The target was a HIT domain-containing protein from Actinomycetes. Its site combined a short helix with neighboring loops, where hydrophobic side chains lay among charged and polar ones.

Target sequence: MTEQDERSVFTRIIAGEIPADVVYDGERLIAFKDIAPQAPVHLLVVPKTEQYRDVVELAAGDPGLLAELVATAKSLAAVYADGDFRLIFNTGANAGQTVFHVHAHVLGTPAGGLEEGSLAKK

Starting minibinder, 65 residues: SSPAEDQRRLEAESREIARMIAAKGGASPTTMKVFNYFKEALASGKYDAGDMQYLVALLKSMLDQ

Co-folded model of the target and the binder:
């Protein structure tokens, strides 16, 4: 088992080794702006642990952390959007997941509603 | 995609990023640190392709805007 070069890119962001536009830094979660936004507000909410690769593993392993993630997404939508949001988890490469460190996309807009096509396709 | 396809694609991305840096006459120390990490990981062949693609997108964002 090698541990070097095994840390996810999100773990490196959490450690401050790779830059991100961080909007929330909590005990168990971090949130930052998506670098290629697909809606006027596009945030990523990410558990700091690397233990869970996707939302299925998170839900099974730490449902309390999943609940905290959802609550955090709502709070961020209230601050950065109009309070309404889509919360998207891509599960598996064929569903568009590229980083296998569980994370949620929060998509919103300050006004006017989201276009139907704003689905965080990657 | 296969590991060989990922390697070729990421090598092409590395060359594109190098061209962008040259066109701008250099890059910030932070951008160079990320690019050097990316190049080292790519040369080792020990990487997660999705993480590397994230770094490509990040580097392009840092260089373009």
């Amino acid at each position: 088992m090698t541990e070097q070069d095994e840390r996810s890119v999100f773990t490196r962001i959490i450690a401050g080794e790779i830059p991100a536009d961080v909007v929330y830094d909590g005990e168990r979660l971090i949130a930052f702006k998506d670098i290629a936004p697909q809606a006027p507000v596009h945030l990523l909410v990410v558990p700091k642990t690397e233990q869970y690769r996707d939302v299925v593993e998170l839900a099974a392993g730490d449902p309390g952390l999943l609940a905290e993630l959802v609550a955090t997404a709502k709070s961020l939508a209230a601050v950065y959007a109009d309070g309404d949001f889509r919360l998207i988890f891509n599960t598996g490469a064929n569903a568009g997941q590229t980083v296998f460190h569980v994370h949620a996309h929060v998509l919103g807009t300050p006004a006017g509603g989201l276009e139907e096509g704003s689905l965080a396709k990657k | 995609s296969s590991p060989a396809e990922d390697q070729r694609r990421l090598e092409a991305e590395s060359r594109e990023i190098a061209r962008m840096i040259a066109a701008k006459g250099g890059a910030s120390p932070t951008t160079m640190k990320v690019f050097n990490y990316f190049k080292e990981a790519l040369a080792s062949g020990k990487y997660d392709a999705g993480d590397m693609q994230y770094l490509v997108a990040l580097l392009k964002s840092m260089l373009d805007q």

The binder met this site with its second and third helices, which faced target residues including Val9, Arg12, Ile18, Pro19 and Ile35. All structures and binding effects described here were computed, and none was measured. Each variant was made from, and compared with, the current lead, initially the starting design.

The L58S variant was predicted to bind the target far worse. Leu58, in the binder's third helix, had rested against target Pro19 and Ile35, whereas serine gave no reliable bound arrangement. A small polar side chain probably left this hydrophobic surface poorly covered.

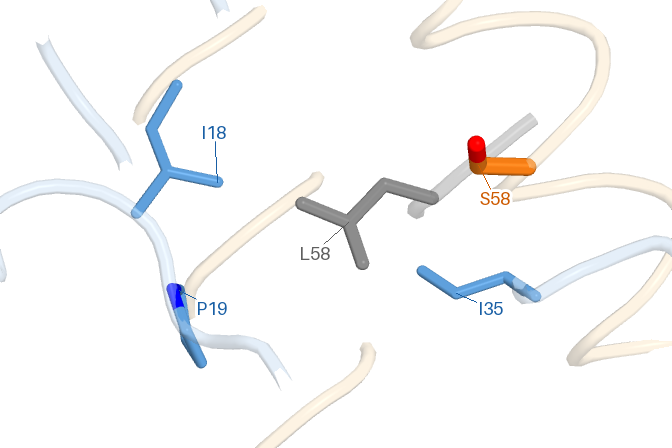
L58S is shown with the old side chain in gray, the new in orange, and target Ile18, Pro19 and Ile35 in blue. In every panel, a dashed line is a polar contact in that particular model; the text counts only contacts that most of the models share.

The modelled affinity of the K46F variant came out behind that of the current lead. Lys46, in a binder loop, had made no lasting target contact, yet phenylalanine left the binder's placement uncertain. The contacts did not explain the loss.

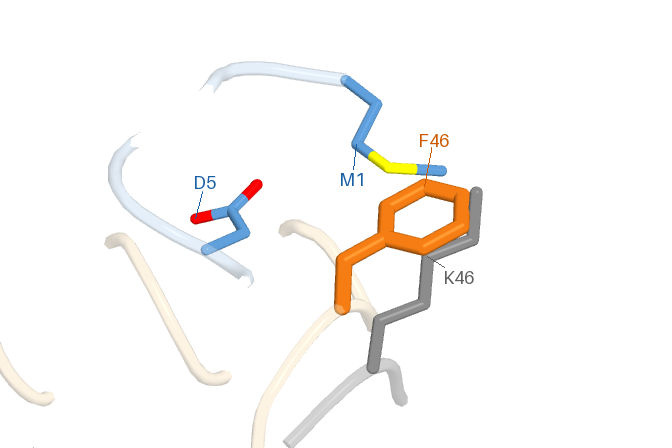
K46F is shown with target Met1 and Asp5.

Had the binder taken on Y54V, the expected result would have been a large loss of binding. Tyr54 in the third helix had spanned target Val9, Phe10, Ile13 and Ile35. Valine, probably too short to reach across this cluster, yielded no dependable complex.

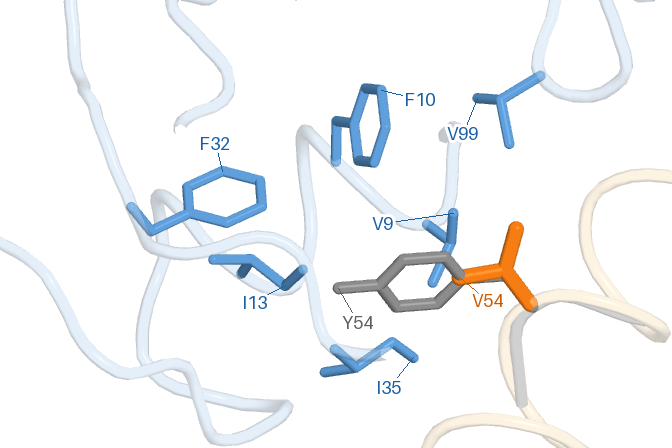
Y54V is overlaid on the earlier design's pose, with target Val9, Phe10, Ile13 and Ile35.

Binding was computed for G50K, which hurt it severely. Gly50 in the third helix had only grazed target Thr98 and Val99, and the lysine variant could not be placed with confidence. Glycine may have allowed a close approach that a long side chain obstructed.

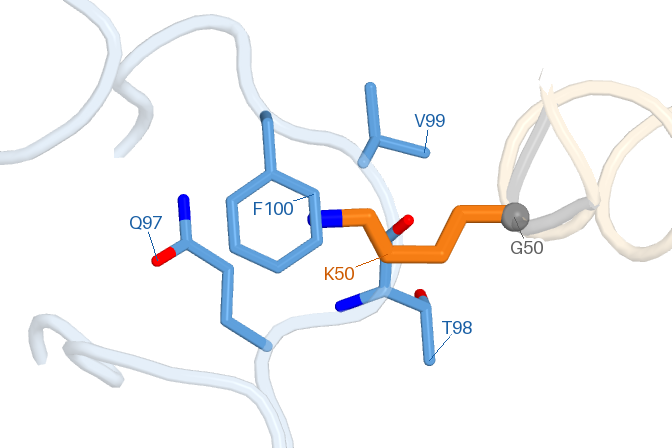
G50K is overlaid on the earlier design's pose, with target Gln97, Thr98, Val99 and Phe100.

Together, Y37L, L55I and A57K appeared in the predictions to impair binding greatly. Binder Tyr37 had lain against target Arg12 and hydrogen-bonded to it, Leu55 had covered target Val9 and Ile18, and Ala57 had brushed target Ile35. No credible bound arrangement remained, and the loss could not be assigned to one change.

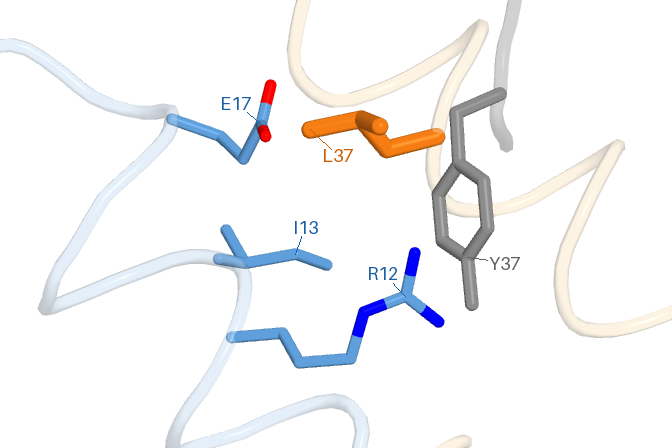
Y37L is shown with target Arg12, Ile13 and Glu17.

After D48E, the predicted affinity was much higher. Asp48, in a binder loop, had scarcely reached target Thr98, whereas glutamate formed a salt bridge with target Arg53. The extra methylene probably brought the same negative charge within reach of the arginine. This variant became the current lead.

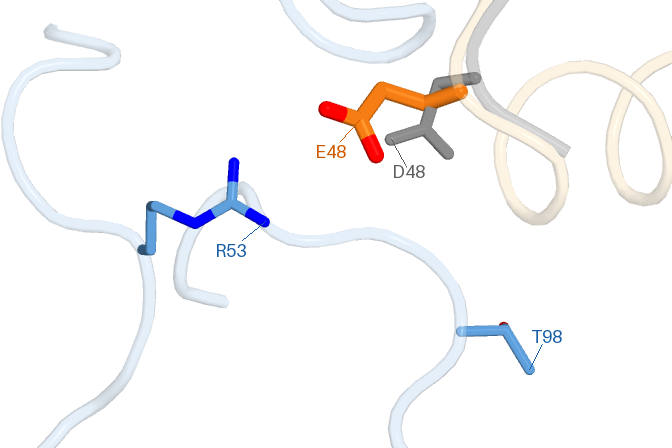
D48E is shown with target Arg53 and Thr98.

The M62V variant bound the target far worse in the model. Met62 in the third helix had leaned on target Pro19, but valine kept no stable contact. The short, branched side chain presumably lacked methionine's flexible reach.

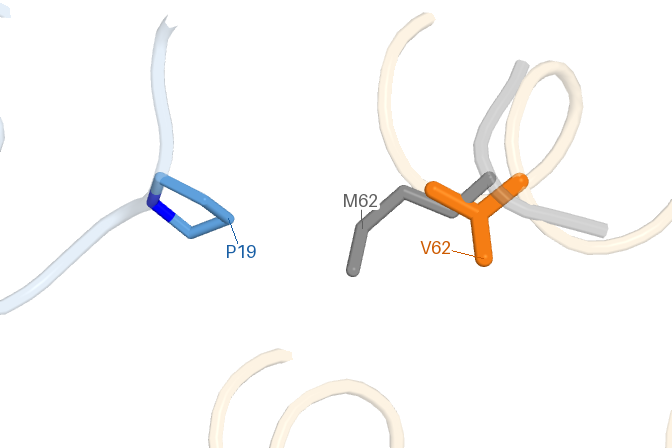
M62V is shown with target Pro19.

Set against the current lead, the computed affinity of the D51I variant came out far behind. Asp51 in the third helix had contacted target Ser8 and Val9 and hydrogen-bonded to the Val9 backbone. An isoleucine side chain cannot form that bond, which may explain why no convincing complex emerged.

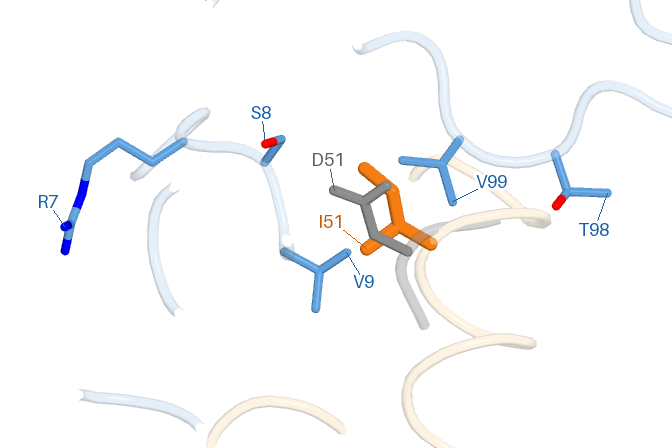
D51I is shown with target Arg7, Ser8, Val9, Thr98 and Val99.

When the binder took on Y37L, A57T and S61K, the predicted result was improved binding. In the second helix, Leu37 touched target Glu17, giving up tyrosine's hydrogen bond to Arg12 and its packing against Arg12 and Ile18. In the third, Thr57 settled against target Ile35, which alanine had only skimmed. Ser61 had lacked a regular partner, whereas Lys61 lay along target Ile35 and Ala36 and hydrogen-bonded to the Ile35 backbone. Fuller engagement of this target loop plausibly helped, although no change was tested alone. All three were carried forward in the current lead.

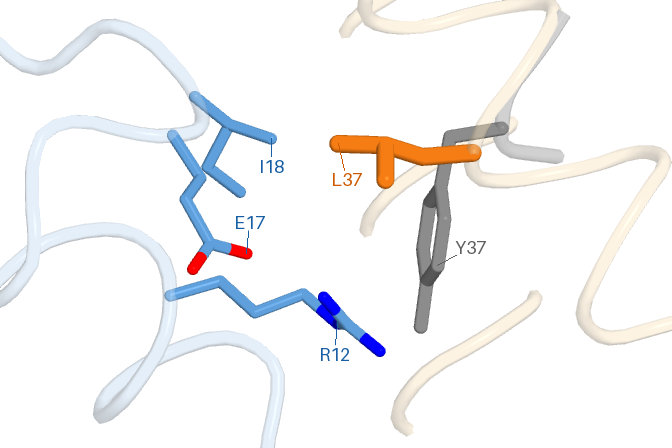
Y37L is shown with target Arg12, Glu17 and Ile18.

Binding was modelled for M62V in this new background, and it suffered badly. Valine again lost methionine's contact with target Pro19. Binder Leu37 also left target Glu17, and Lys61 stopped packing against target Ile35, suggesting that Met62 helped seat the wider interface.

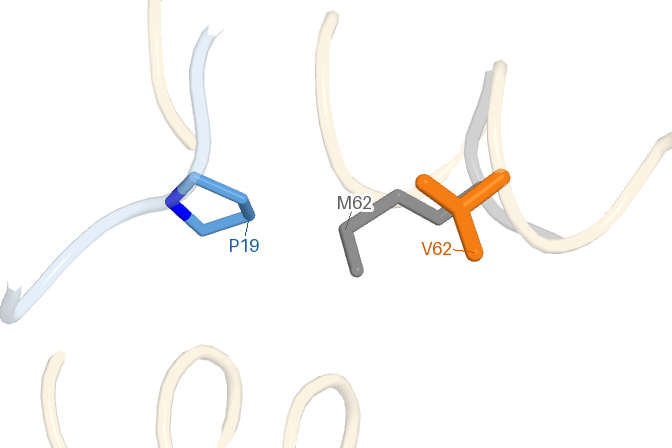
M62V is shown beside target Pro19.

K61V appeared to weaken predicted binding sharply. Valine made only glancing contact with target Ile35, losing lysine's backbone hydrogen bond and its contact with Ala36, while binder Leu37 parted from target Glu17. The target loop seemed to suit lysine's combination of a long hydrocarbon stem and a hydrogen-bond donor at the tip.

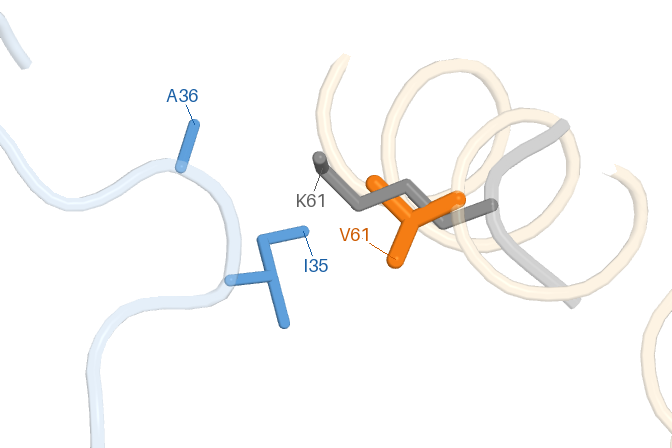
K61V is shown with target Ile35 and Ala36.

After V34F, G50N and L58M, the computed affinity was much lower. Binder Val34 and Leu58 had both contacted target Ile18 and Pro19, with Leu58 also reaching Ile35, while Gly50 had sat at the edge of target Thr98 and Val99. The variant had no well-defined position on the target. Crowding was a possible cause, but the three effects could not be separated.

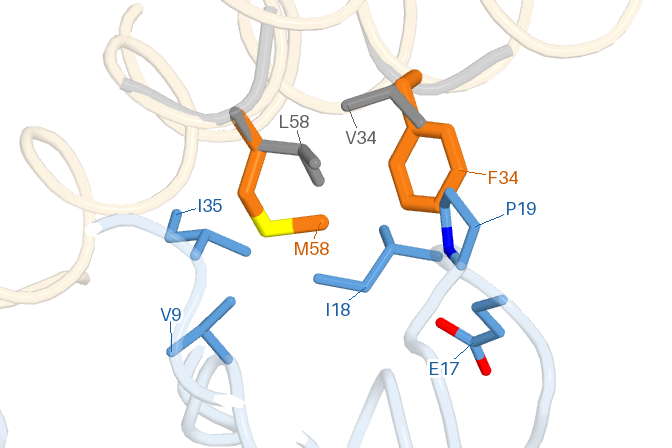
L58M and V34F are overlaid on the earlier design's pose, with target Ile18, Pro19 and Ile35.

The variant carrying T30L, L37F and M62Y was predicted to bind worse. Binder positions 30 and 62 still met target Pro19, and position 37 exchanged target Glu17 for Arg12 and Ile18. Elsewhere, binder Lys46 and Tyr47 gained contact with target Arg7, and Tyr47 with target Ser8, against which Asp51 no longer packed. The added contacts brought no net benefit, perhaps because the bulkier side chains shifted the binder's seating.

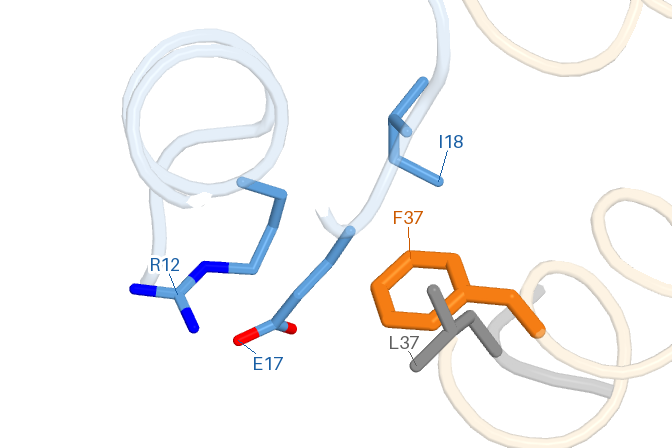
L37F is shown with target Arg12, Glu17 and Ile18.

The predicted affinity of the Y54F variant fell far behind that of the current lead. Phenylalanine kept the ring that had fitted against target Val9, Phe10, Ile13 and Ile35, yet gave no trustworthy complex. The hydroxyl therefore seemed to matter, although the contacts showed no hydrogen bond to the target to explain why.

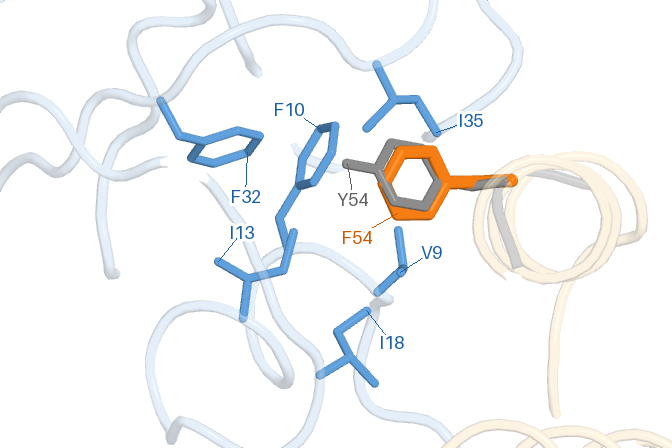
Y54F is overlaid on the earlier design's pose, with target Val9, Phe10, Ile13 and Ile35.

Had the binder adopted G50Y, Y54V and L58I, the modelled result would have been a heavy loss of binding. These third-helix positions had faced, respectively, target Thr98 and Val99, the cluster around Phe10, and the surface around Pro19. The variant could not be reliably positioned. Y54V had already fared poorly alone and might have sufficed to cause the loss.

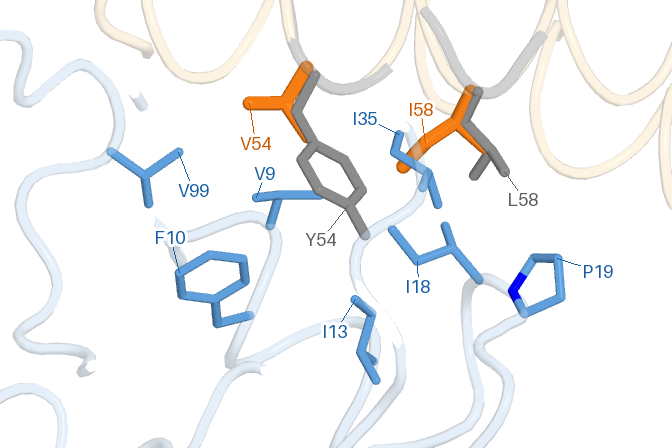
Y54V and L58I are overlaid on the earlier design's pose, with target Val9, Phe10, Ile13, Ile18, Pro19 and Ile35.

Binding was computed for A41I, which helped it. Ala41 in the second helix had made no persistent contact, whereas isoleucine reached target Arg12. Binder Leu37, one turn away, moved from target Glu17 onto Arg12 and Ile18. The two aliphatic side chains probably formed a joint surface for the arginine's hydrocarbon stem. The change was kept.

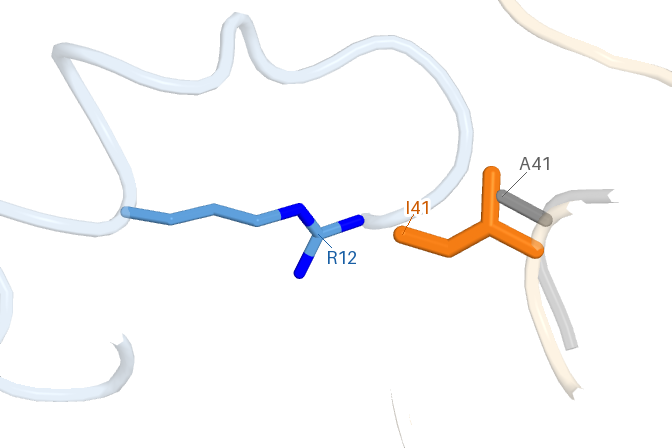
A41I is shown with target Arg12.

The best design overall carried Y37L, A41I, D48E, A57T and S61K. It was predicted to bind far better than the start, through a confidently modelled interface.

Final sequence: SSPAEDQRRLEAESREIARMIAAKGGASPTTMKVFNLFKEILASGKYEAGDMQYLVTLLKKMLDQ

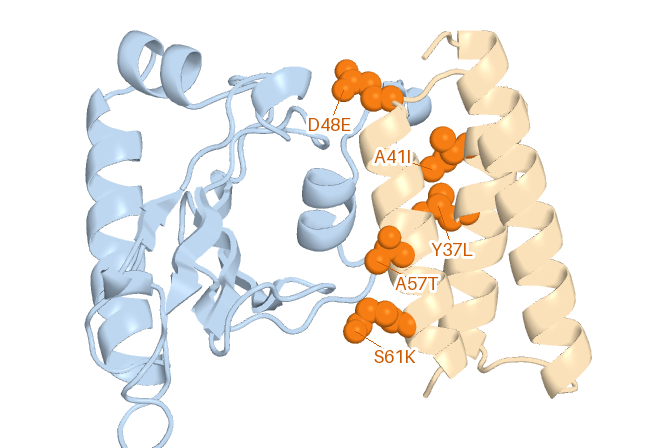
The final complex is shown with the target in pale blue, the binder in pale orange, and side chains differing from the start as orange spheres.

The predictions favored a binder whose third helix covered the target's hydrophobic patch, with Tyr54 against Val9, Phe10, Ile13 and Ile35, Leu58 against Pro19 and Ile35, and the long Met62 reaching Pro19. Binder Thr30, Val34, Leu55 and Thr57 completed this surface, though none was varied alone. Around it, the favored polar groups were binder Asp51 and Lys61, bonding to the target backbone at Val9 and Ile35, and Glu48, long enough to pair with target Arg53. On the second helix, aliphatic Ile41 beside Leu37 suited target Arg12.

The predictions disfavored valine at binder positions 54, 61 and 62, serine at 58, isoleucine at 51, phenylalanine at 46, and even removal of the Tyr54 hydroxyl. They also favored keeping glycine at position 50, where the target appeared to leave little room for a side chain.